The binder covered a mostly helical face of a bacterial rRNA (guanine-N2) methyltransferase, where exposed hydrophobic side chains lay among polar and charged ones. It was an 85-residue minibinder that met this surface with two helices.

Target sequence: MCSPALHWILARFFLQHLPHDIEGEIVDLGCGNGVIGLQALEQNPQAEVLFVDESYMAVASSQLNVELNRPQDLACCQFRVNNVLSGFPSDRLHAVLCNPPFHQQHAVTDHLAWQMLRDAKRCLQYGGELRIVGNRHLGYHQKMKKLFGNCELVASNAKFVVLRSVKLR

Starting binder: DEEFREKLLELLKILFELAIEMLQILKNMKKGGNPNSPEDIKELKFLKIEFSSSVIDLIQFIIHHYFRKRNGDDDDDDDDRRRRR

The binder's first helix lay along target P4, W8 and R12, while its second ran from target L15 and E42 past L38 and N65 to M57. Each step made two edits to the parent, the best design so far. All structures and outcomes came from computational prediction, and none was confirmed by experiment.

## Step 1: L18N and F46M

In the first helix, L18 rested against target W8; in the second, F46 touched target L15 and Q39. With L18N and F46M, predicted binding was reduced. M46 kept both partners, but N18 only grazed target W8 and R12, and binder E10 lost its hydrogen bonds. A small amide probably covered the tryptophan less well than leucine, though F46M may have contributed.

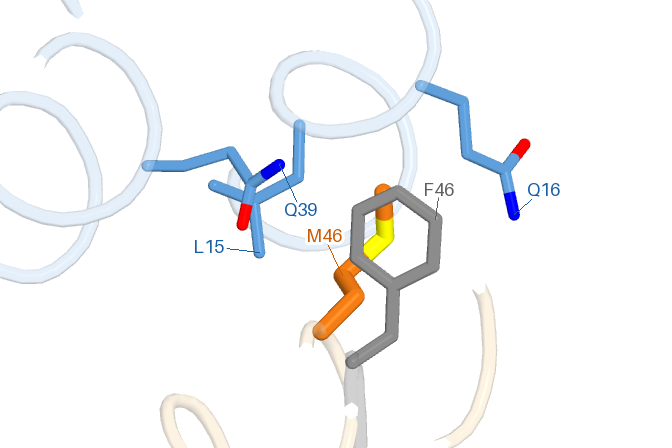
F46M near target L15, Q16 and Q39, with the old side chain gray, the new one orange and target residues blue. Only one of the repeated predictions is pictured each time, with dashes for its possible hydrogen bonds; only those that persist from model to model count as bonds in the text.

## Step 2: I14W and H64I

I14W enlarged a first-helix residue touching target P4 and W8, and H64I replaced a second-helix contact with target M57. Predicted binding was about unchanged, so the parent stayed. The binder shifted: W14 touched only W8, and I64 had no lasting partner. Target W8 gained contacts with binder L11 and D57 but lost L18, so gains and losses may have cancelled.

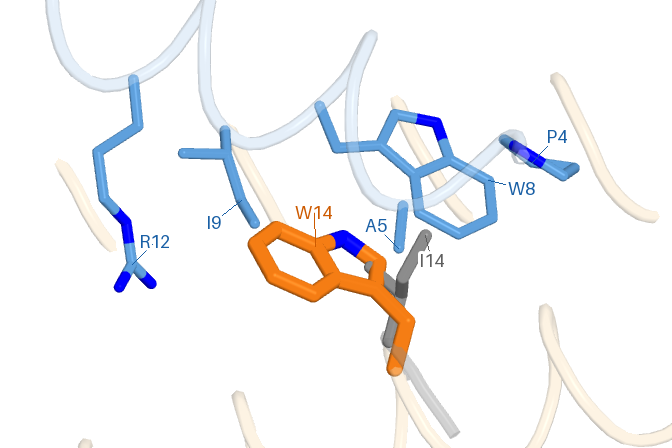
I14W beside target P4, W8 and R12.

## Step 3: L11Y and I49Y

L11, in the first helix, touched target P4, and I49, in the second, touched only target L38. Changing both to tyrosine improved predicted binding, and this design became the parent. Y11 stayed on P4. Y49 kept L38 and reached target E42, N69 and R70, hydrogen bonding to E42 and R70. That wider coverage was a plausible source of the gain, although neither edit was tested alone.

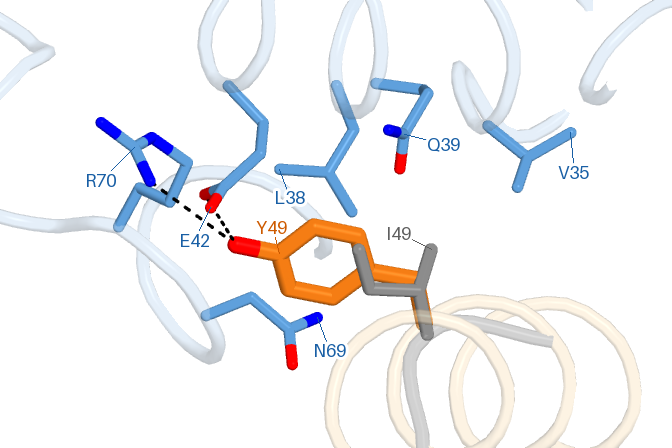
I49Y among target L38, E42, N69 and R70.

## Step 4: L18Y and D57A

L18Y put a ring where leucine met target W8, while D57A removed a second-helix hydrogen bond to target N33. The variant scored far below the parent and could not be placed reliably on the target. Crowding near W8 or the missing polar bond could have been responsible.

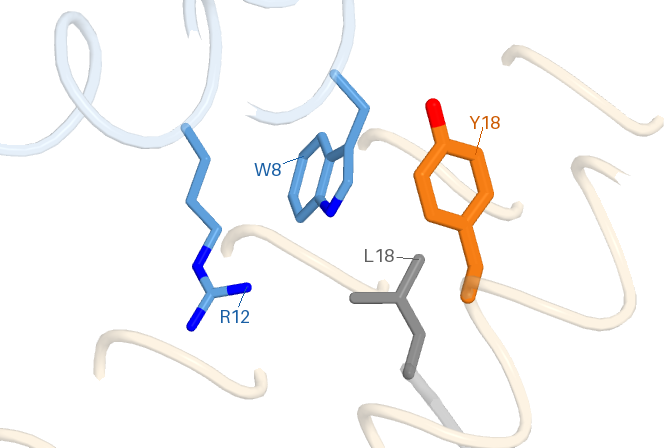
L18Y beside target W8 and R12.

## Step 5: K7F and Q60N

K7F replaced a first-helix lysine lying against target P4. Q60N shortened a second-helix residue that hydrogen bonded to target S61 and the backbone of target M57. The pair was expected to help and was carried forward. F7 covered target S3 as well as P4, while N60 kept the S61 bond and still touched M57 without the backbone bond. A hydrophobic side chain may have suited the proline better than lysine, but the two effects were not separated.

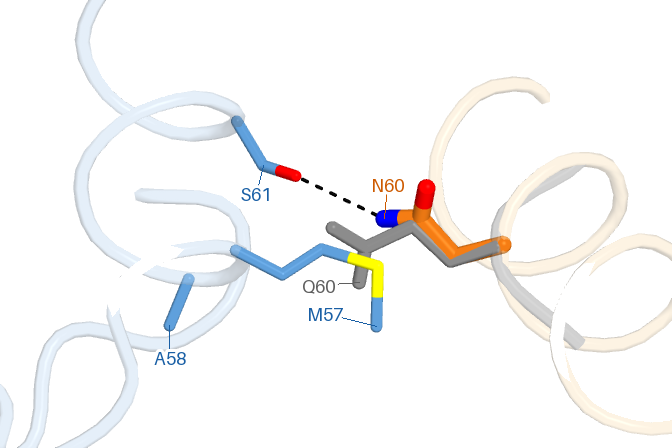
Q60N near target M57, A58 and S61.

## Step 6: Y49H and R84E

Y49 spanned target L38, E42, N69 and R70, and R84, in the binder's tail, touched target Q105. Y49H with R84E sharply reduced predicted binding, leaving no trustworthy model of the complex. The smaller, more polar histidine may have covered L38 poorly, or the reversed tail charge may have interfered.

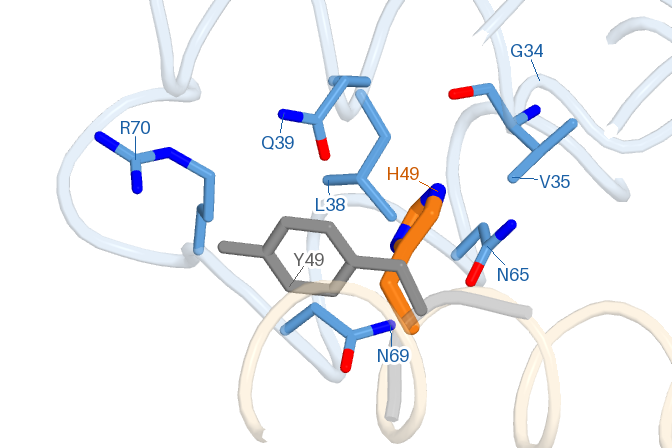
Y49H, overlaid on the parent's pose, near target L38, N69 and R70.

## Step 7: L18S and I56K

L18S altered the contact with target W8, and I56K altered a second-helix residue nestled against target S61, L64 and N65. Together they were expected to hurt badly, and the binder's position became uncertain. Both traded a hydrophobic side chain for a polar one, probably uncovering W8 and pressing a charge toward L64.

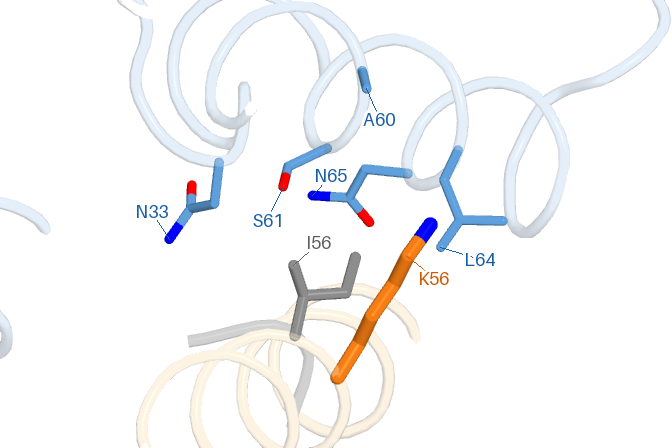
I56K, overlaid on the parent's pose, near target S61, L64 and N65.

## Step 8: I14V and R84I

I14V trimmed the residue touching target P4 and W8, and R84I replaced the tail's contact with target Q105. This design scored below the parent. V14 reached only W8, I84 found no stable partner, and binder E17 lost touch with W8. Valine may have been too small to fill the space, though the tail edit could also have mattered.

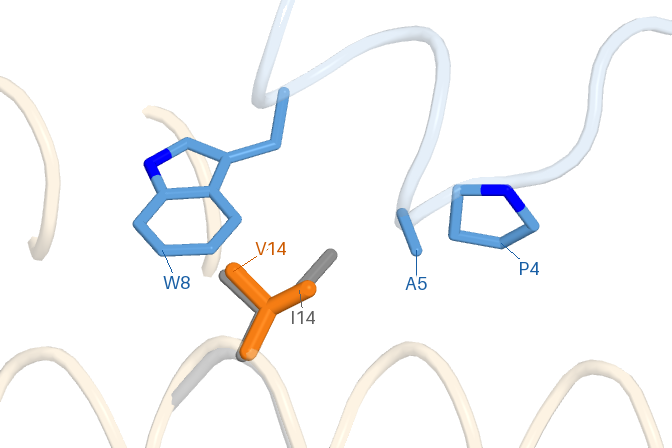
I14V beside target P4, A5 and W8.

## Step 9: F7L and Y49F

F7L removed the ring over target S3 and P4, while Y49F removed the hydroxyl bonded to target E42 and R70. Predicted binding held roughly level, and the parent was retained. L7 still touched P4; F49 kept all of tyrosine's neighbours and added target Q39. This suggested that hydrophobic coverage mattered more at position 49 than the hydrogen bonds did.

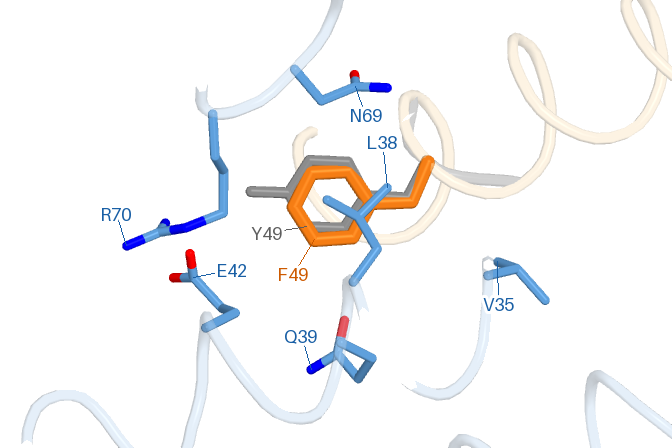
Y49F among target L38, Q39, E42, N69 and R70.

## Step 10: Y49M and R84F

Y49M put a flexible chain in place of the ring spanning target L38 to R70, and R84F replaced the arginine at target Q105. The variant scored about even with the parent and was not kept. The binder moved, with M49 touching target L15, V35, L38, Q39 and N69, and F84 making no lasting contact. Methionine apparently compensated for leaving E42 and R70 by reaching other hydrophobic surface.

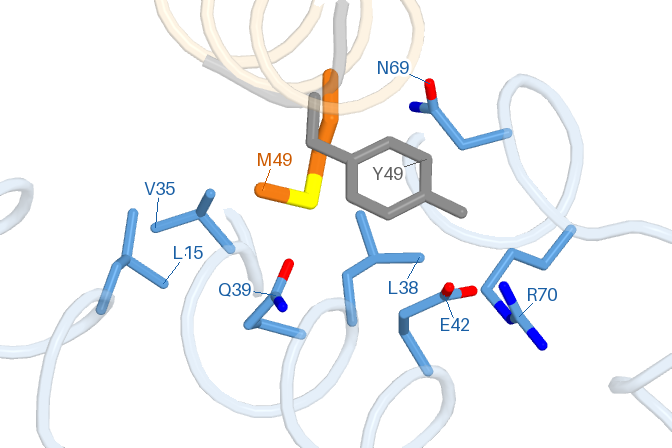
Y49M among target L15, V35, L38, Q39 and N69.

## Step 11: Y11L and I14M

Y11 and I14 both touched target P4, and I14 also met target W8. Predicted binding fell steeply with Y11L and I14M. Neither new residue held on to P4, although M14 kept W8, and binder E10 lost its bond to the backbone of target A5. Losing both proline contacts at once probably loosened the first helix.

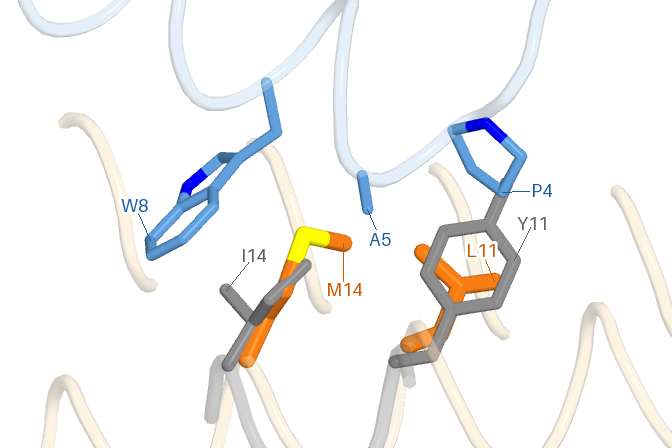
I14M and Y11L near target P4, A5 and W8.

## Step 12: Y49E and S54A

Y49E introduced an acid where tyrosine met target L38, E42, N69 and R70. S54A changed a second-helix serine that only brushed target W8. The result scored far below the parent, with no dependable binding arrangement. Glutamate next to hydrophobic L38 and acidic E42 seemed the likelier cause, since S54 had made so little contact.

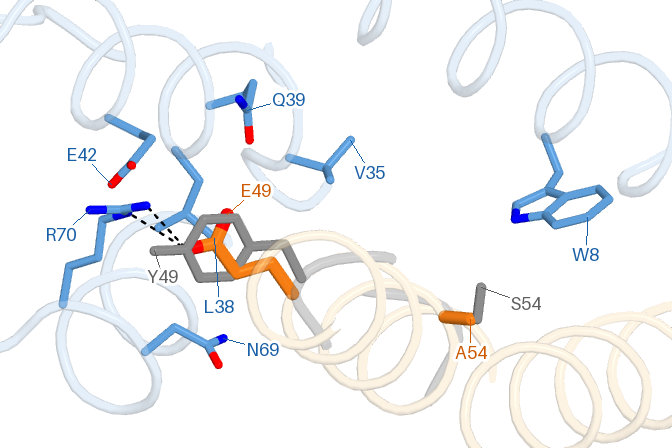
Y49E and S54A near target W8, L38, E42 and R70.

## Step 13: F7Y and D57Y

F7Y added a hydroxyl to the ring on target S3 and P4, and D57Y replaced the aspartate bonded to target N33. Predicted binding was greatly reduced. The binder shifted, with Y7 touching target M1 and P4, and Y57 touching target G32, N33, M57 and A58 without the hydrogen bond. Both designs that replaced D57 fared badly, hinting that this bond mattered, though each carried another edit.

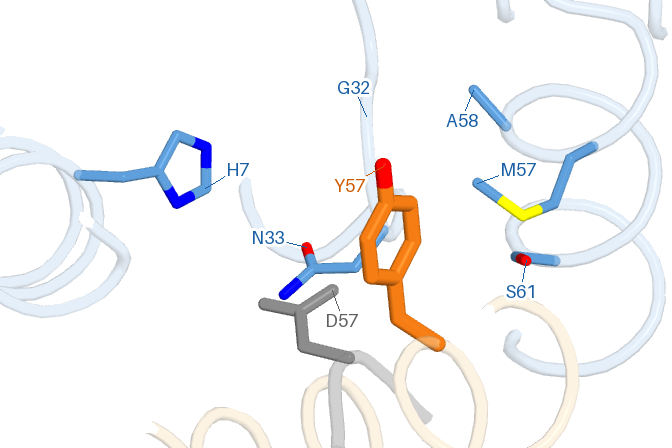
D57Y among target G32, N33, M57 and A58.

## Step 14: D79N and R82Y

D79N and R82Y changed two tail residues that had no consistent contact with the target. They left predicted binding essentially unchanged and were not carried forward. N79 remained free and Y82 only skimmed target G32, so both probably lay too far outside the interface to matter.

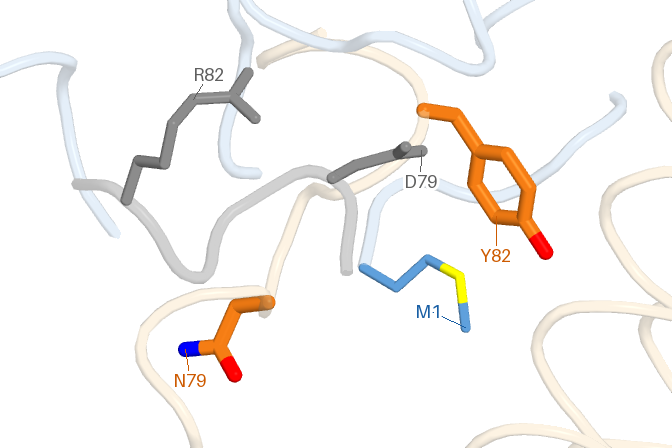
R82Y and D79N with target M1, the earlier binder overlaid on the new pose.

## Step 15: K45R and E50Q

In the second helix, K45 formed a salt bridge with target E42. E50 formed another with target R12, hydrogen bonded to target W8 and touched target L15. K45R with E50Q improved predicted binding, giving a new parent. R45 kept its bridge and lay against E42, despite approaching the like charge of target R70. Q50 retained its contacts but not the salt bridge. Arginine's broader contact may have helped, as may a neutral amide beside W8 and L15.

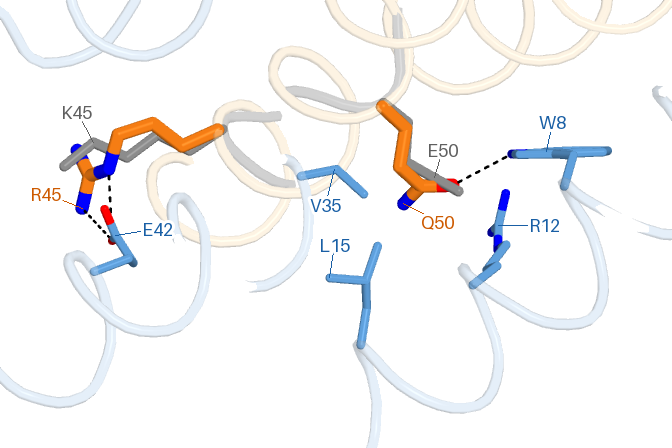
E50Q and K45R near target W8, R12, L15 and E42.

## Step 16: Y49M and Q50L

Y49M removed the hydrogen bonds to target E42 and R70, and Q50L removed the one to target W8. The variant scored below the parent. M49 touched target V35, L38, Q39 and N69, while L50 met W8 and R12 but lost target L15. Because Y49M had been tolerated in step 10, the loss of glutamine's polar group was the likelier cause, although the parent differed.

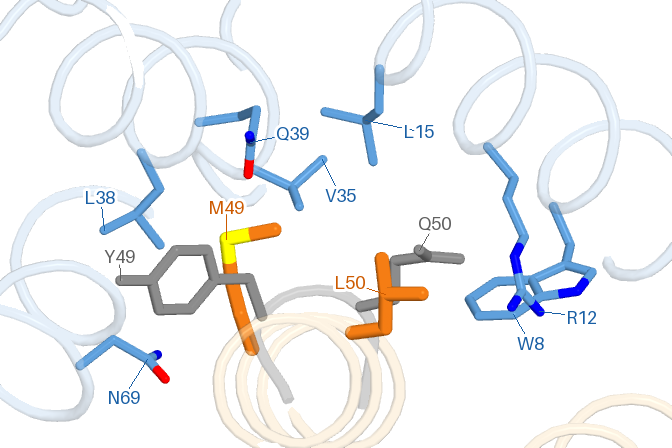
Y49M and Q50L near target W8, R12, L38 and N69.

## What the predictions favored

The best design came from step 15 and carried K7F, L11Y, K45R, I49Y, E50Q and Q60N. It scored far above the starting binder, with a confidently modelled interface.

Final binder: DEEFREFLLEYLKILFELAIEMLQILKNMKKGGNPNSPEDIKELRFLKYQFSSSVIDLINFIIHHYFRKRNGDDDDDDDDRRRRR

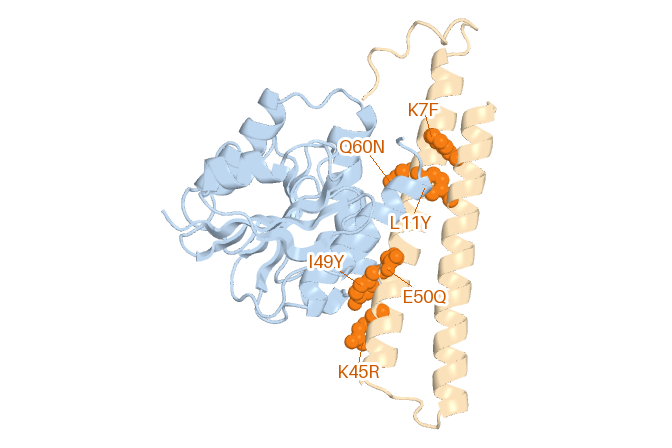
The final complex, with the target pale blue, the binder pale orange and side chains that differ from the start as orange spheres.

The predictions favored hydrophobic cover for target P4 and W8, supplied by binder F7 (or leucine), Y11, I14 and L18. On the second helix, they favored a large, mostly nonpolar residue at position 49 over target L38, with tyrosine, phenylalanine and sometimes methionine serving, and they retained I56 against target L64. The preferred polar partners were R45 for target E42, Q50 for target W8, D57 for target N33 and N60 for target S61.

Because edits came in pairs, these preferences remained inferences. The designs predicted to bind worse suggested avoiding polar replacements at 18 and 56, histidine or glutamate at 49, loss of D57, and uncovering target P4. No design with an edited tail scored above its parent.